The binder covers a helical surface of a DUF4351 domain-containing protein from Cyanophyceae, where leucines and small glycines lie among charged side chains. The binder is a 63-residue minibinder that starts out making most of its contacts through its second helix. All structures and binding outcomes here are computed, and none has been measured.

Target: MQLLAGVKFDEQLIQAYFREDMMQESVVYQRIIRQGLEQGLEQGLEQGLKQGLKQGLEQGLGQGLEQGKRNELNLIKRLLSRRLGEINPQLQNQIEELSFDQLEDLGEALLDFETEVDLTNWLNQFRDK

Starting binder: SVEEATKIFEEEVKELAKEIAILLAIGSEESIREARKLVRKVLKMFRKHREYLERELAKARAQ

Predicted complex (target, then binder):
């Protein structure tokens, strides 16, 4: 124990006072930090979900466009096979390179084909020369 | 939703493709005329669905 200016300072009493005050400040700081972490995590989760949803939607729509063209191509190939029998692989490659509009035009024309030569002649209109 | 619209579109195309196959197997002039009409319908359905997906993609990019 130390005495100063006629006032008794009990080391145990001083340590208890500082301990209690520091514990209260620590609880307040921990509460503020915890609330900030919870708000930051909630905001980060929300922003991450929104951006992930946007990116997933863009990717899914892009894949849907590619699958749609593939499905139309496959239908037209099946119809050509029913009309003409098995199609020369070189002609199949040319059909796969058609634009969407050209593929649609082929779909309208294919029922008029009688032989593979008709398909070849039709495709030649897009090969230049 | 886009997923639901795509499923409906794909199912409708599958059903029309079956009808077209049957008409081609019959092979009469009348059946081939009907098949031609159905092929035009399917091609229009593909075009409209493509345009729908392109609009949805543009919306997703623009926010």

Each design makes substitutions in the binder and is compared with the parent sequence, meaning the best design so far.

Does the V39H design bind the target more tightly than the parent sequence?

Result: No, predicted binding is much weaker. V39, on the binder's second helix, grazes the target's L79, G107 and L111, while the histidine design has no reliable placement. A polar ring probably suits this greasy patch poorly.

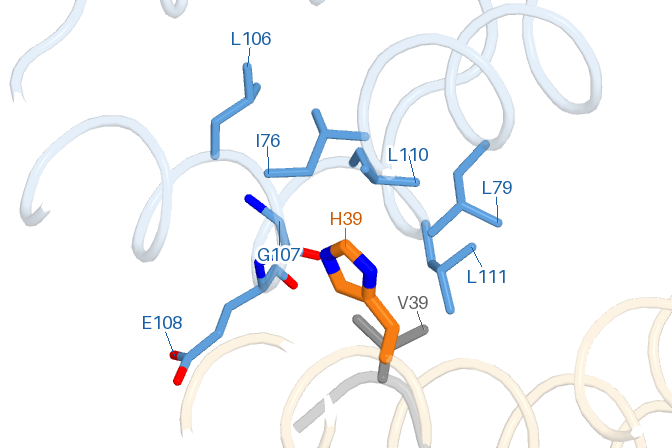
V39H is overlaid on the parent's pose near target L79, G107 and L111, with the old side chain gray, the new one orange and target residues blue. Only one of the repeated predictions is pictured each time, with dashes for its possible hydrogen bonds; a bond that most other predictions lack is treated as absent in the text.

If V39A and R61K go in together, does binding go down?

Result: Yes, it drops sharply in the model, leaving no dependable pose. Alanine would reach less far toward the target's leucines, and lysine replaces an arginine resting on target E58. The charge is kept, which makes V39A the likelier cause, though neither is tested alone.

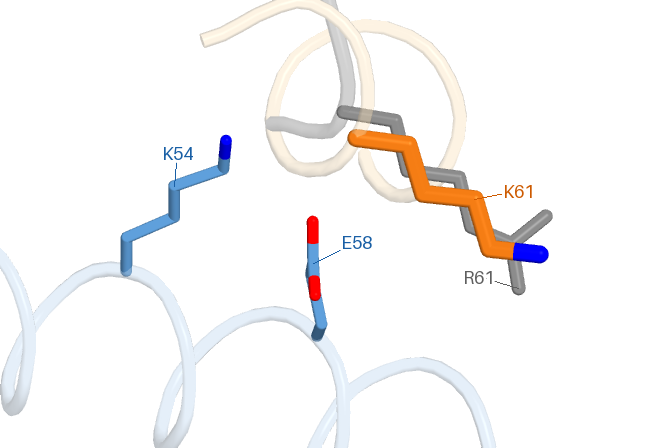
R61K is overlaid on the parent's pose near target K54 and E58.

Is the pair F46H and L57F bad news for binding?

Result: Yes, predicted binding suffers badly, and the binder's position becomes uncertain. In the parent's second helix, F46 lies against target N71 and E72, and L57 against target E58 and L61. A smaller, polar ring at 46 or a bulkier side chain at 57 could spoil the fit.

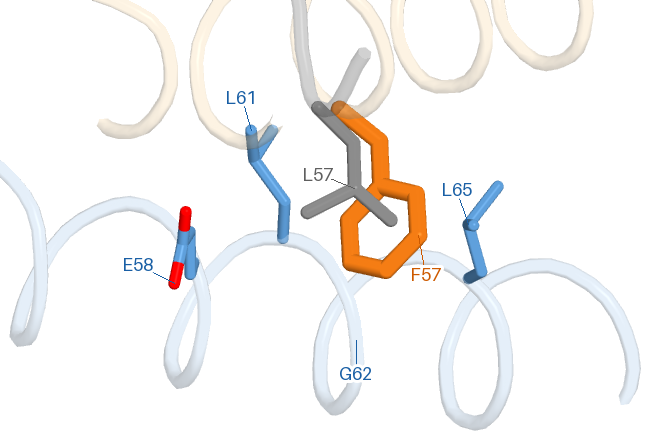
L57F is shown with target E58, L61, G62 and L65.

Does R50I give tighter binding than the parent sequence?

Result: No, computed binding is far weaker, with no trustworthy pose. The binder's R50 lies against target F100. Arginine's long chain and flat, charged tip can both pair with an aromatic ring, an arrangement that short, branched isoleucine probably cannot reproduce.

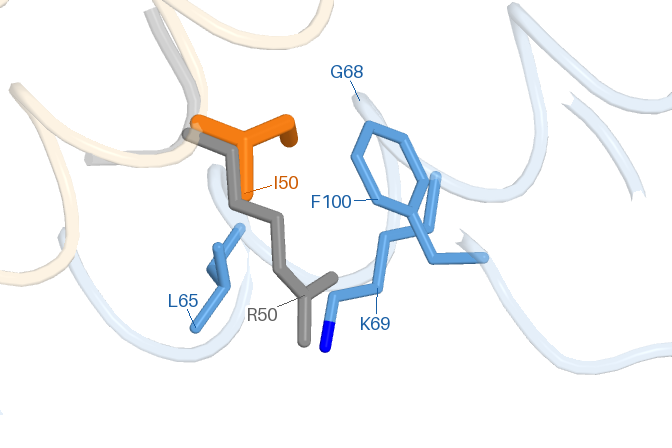
R50I is shown with target L65, G68, K69 and F100.

With R47E and A60Q, does binding fall?

Result: Yes, it is predicted to fall steeply, and no clear pose emerges. The binder's R47 forms a salt bridge with target E104, so glutamate would turn attraction into repulsion. That is a plausible cause, but glutamine also replaces the small A60 against target L57 and may contribute.

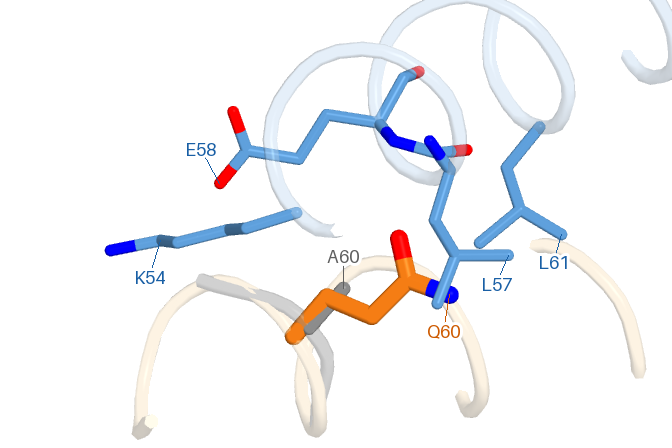
A60Q is overlaid on the parent's pose near target K54, L57, E58 and L61.

Do A17L and L53V spell trouble for binding?

Result: Yes, modelled binding suffers greatly, and the complex is unresolved. A17, on the binder's first helix, only brushes target L75, while L53 on the second covers target G64 and L65. Leucine might crowd the first site, or valine might fall short of the hollow a glycine leaves.

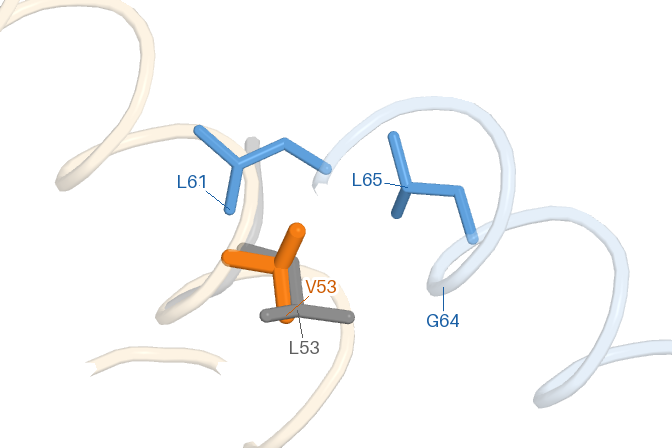
L53V is overlaid on the parent's pose near target L61, G64 and L65.

Does the A21L design hold the target more tightly than its parent?

Result: Yes, it is predicted to bind more tightly. A21, on the binder's first helix, hardly reaches target R82, whereas leucine settles against target L79. The longer side chain appears to close a gap with a hydrophobic contact. A21L is carried forward into the parent sequence.

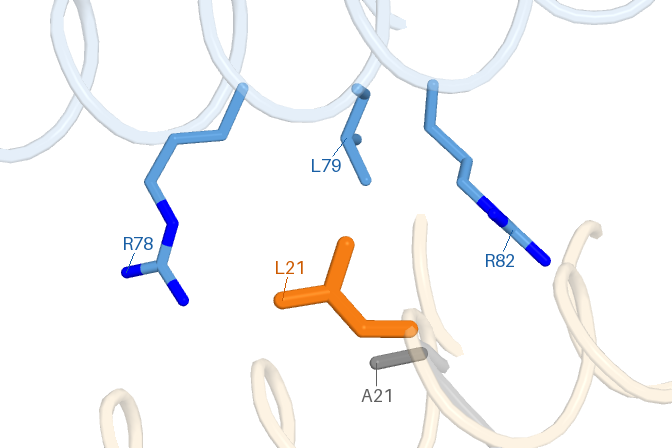
A21L is shown with target R78, L79 and R82.

If V42A and R50A are introduced, does binding go down?

Result: Yes, the prediction drops a long way, with no reliable pose. The binder's V42 skims target L75, and its R50 rests on target F100. Both alanines take away reach, and the loss of arginine is suspect given R50I, but V42A may matter too.

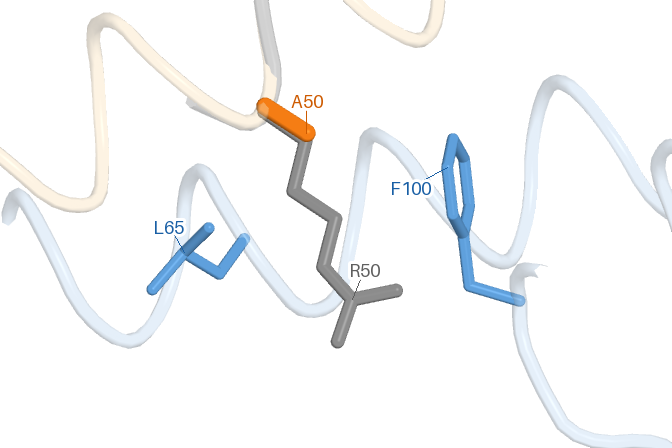
R50A is overlaid on the parent's pose near target L65 and F100.

Is F46V bad news for binding?

Result: Yes, expected binding suffers severely, and the binder has no settled placement. This substitution alone removes the ring that lies along target N71 and E72. Valine is still hydrophobic, so the site seems to need phenylalanine's size or flat shape as well.

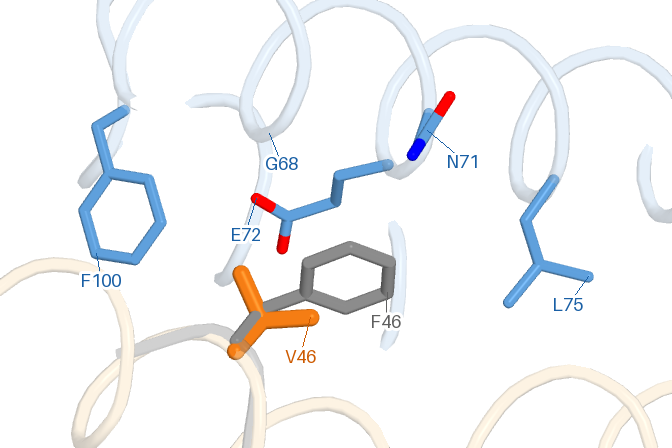
F46V is overlaid on the parent's pose near target G68, N71, E72, L75 and F100.

Does the design with F46I and L57M bind more tightly than the parent sequence?

Result: No, predicted binding is much weaker, without a credible pose. Isoleucine, like valine, offers no ring to target N71 and E72. Flexible methionine replaces the leucine against target E58 and L61, and this design cannot separate the two effects.

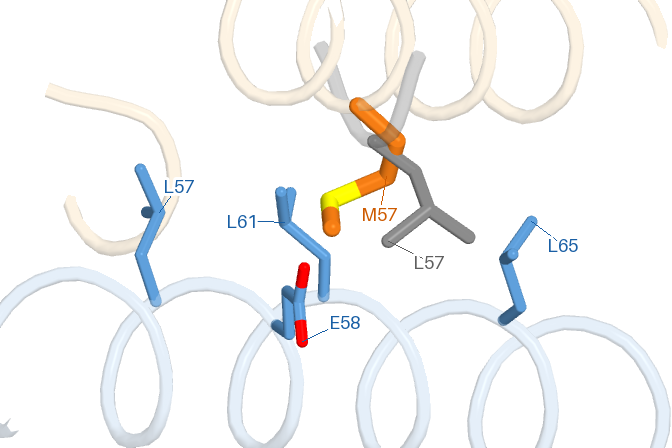
L57M is overlaid on the parent's pose near target L57, E58, L61 and L65.

With S31A and V39I, does binding decline?

Result: No, it goes up in the model. Where valine makes only glancing contact, I39 presses against target L79 and L111, and the binder's R40 gains contact with target E108. Position 31, also on the second helix, has no lasting target contact before or after. Isoleucine's extra carbon is thus the likelier explanation, although alanine could help by stabilizing the helix. Both substitutions join the parent sequence.

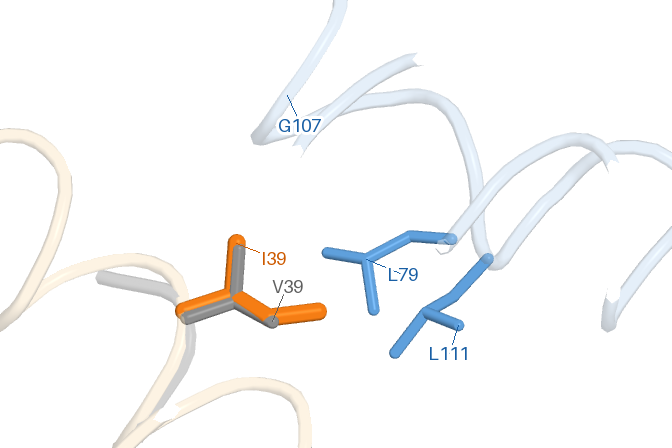
V39I is shown with target L79, G107 and L111.

Are E10L and R50K bad news for binding?

Result: Yes, computed binding suffers heavily. Position 10, on the binder's first helix, grazes target N71 either way, and K50 still lies against target F100. The binder's R47 even adds contact with F100 and a salt bridge to target D101. The contacts do not explain the loss, and either substitution could be responsible.

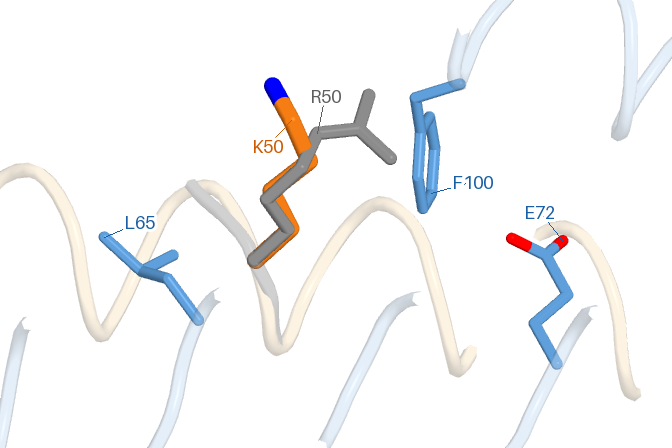
R50K is shown with target L65, E72 and F100.

Do F46K and L53I tighten binding relative to the parent sequence?

Result: No, predicted binding is far weaker, and the pose is uncertain. Lysine might seem a good partner for target E72, but it gives up phenylalanine's flat face. Isoleucine also changes the shape presented to target G64 and L65, so the cause may lie with either or both.

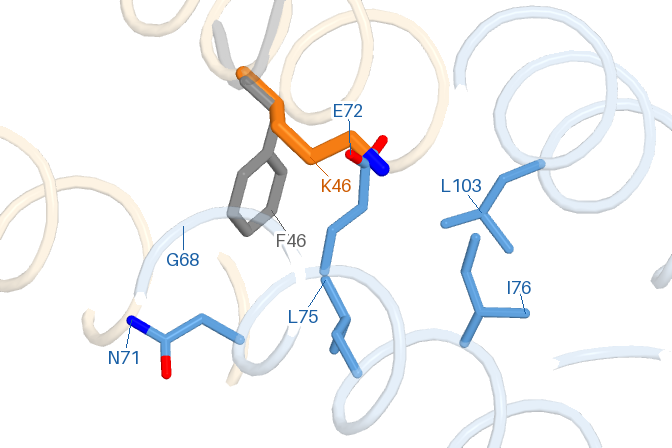
F46K is overlaid on the parent's pose near target G68, N71, E72 and L75.

If A60V is introduced, does binding go down?

Result: No, it holds about steady in the prediction. Near the end of the binder's second helix, valine keeps alanine's contact with target L57 and also reaches target K54, while the binder's R61 forms a salt bridge with target E58. These additions at the edge seem to count for little, and the parent is retained.

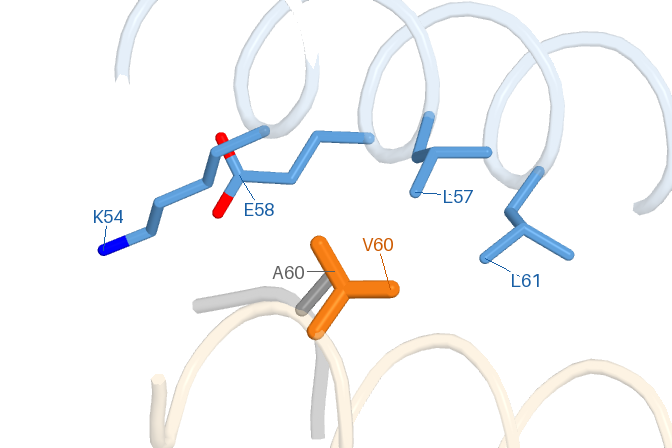
A60V is shown with target K54, L57, E58 and L61.

Does A25Q spell trouble for binding?

Result: No, the predicted effect is roughly neutral. On the binder's first helix, glutamine only brushes target R82, as alanine does. The binder's L21 gains a backbone hydrogen bond to R82, while its R40 loses contact with target E108. Position 25 seems peripheral, and the parent stays.

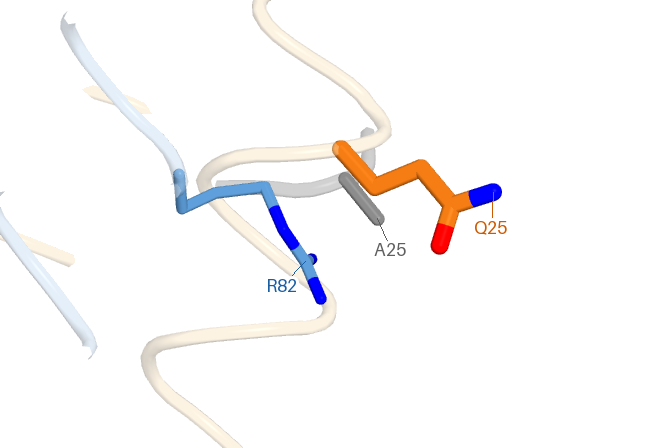
A25Q is shown with target R82.

Does L57M alone bind more tightly than the parent sequence?

Result: No, modelled binding is essentially unchanged, so it is not carried forward. Methionine covers target E58 and L61 as leucine does, and the binder's R47 adds a salt bridge to target D101. This tolerance suggests that F46I drives the loss in the earlier pair, although that design has a different parent.

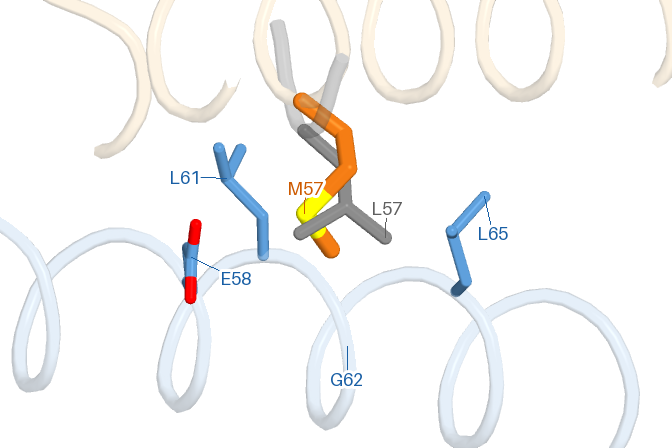
L57M is shown with target E58, L61, G62 and L65.

The best design overall carries A21L, S31A and V39I. It is predicted to bind far better than the starting binder, with a confidently modelled interface.

Final binder: SVEEATKIFEEEVKELAKEILILLAIGSEEAIREARKLIRKVLKMFRKHREYLERELAKARAQ

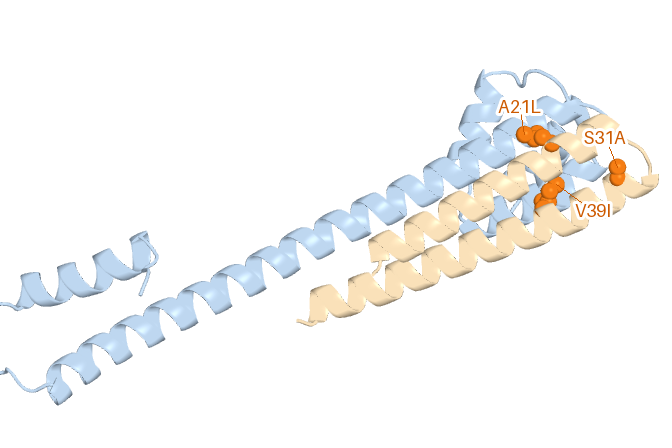
The final complex shows the target in pale blue, the binder in pale orange and the side chains that differ from the start as orange spheres.

What, then, does this target want from a binder?

The predictions favor fuller hydrophobic packing around the target's L79 and L111. In the final design, binder L21 meets target R78, L79 and R82, binder I20 adds to the cover on L79, and binder I39 spans L79 and L111. Position 39 appears to need a fairly large aliphatic side chain, with histidine and probably alanine best avoided.

In the middle of the interface, the predictions favor keeping the binder's F46 against target N71 and E72, and its R50 against target F100. Every design replacing either fares much worse, though only F46V and R50I are tested alone. The binder's L43 lies across target E104, G107 and E108, while its R47 and R36 form salt bridges with target E104 and D112. Keeping those positive charges looks prudent, but neither is tested in isolation.

Toward the end of the second helix, leucine remains the safest choice at binder position 53, over target G64 and L65, although its branched replacements appear only in pairs. Methionine at 57 and valine at 60 are tolerated, as is glutamine at 25 on the first helix. Extra contacts at these edges bring no clear predicted gain, so the computed outcomes favor preserving the central phenylalanine and arginines while filling the space beside the target's L79.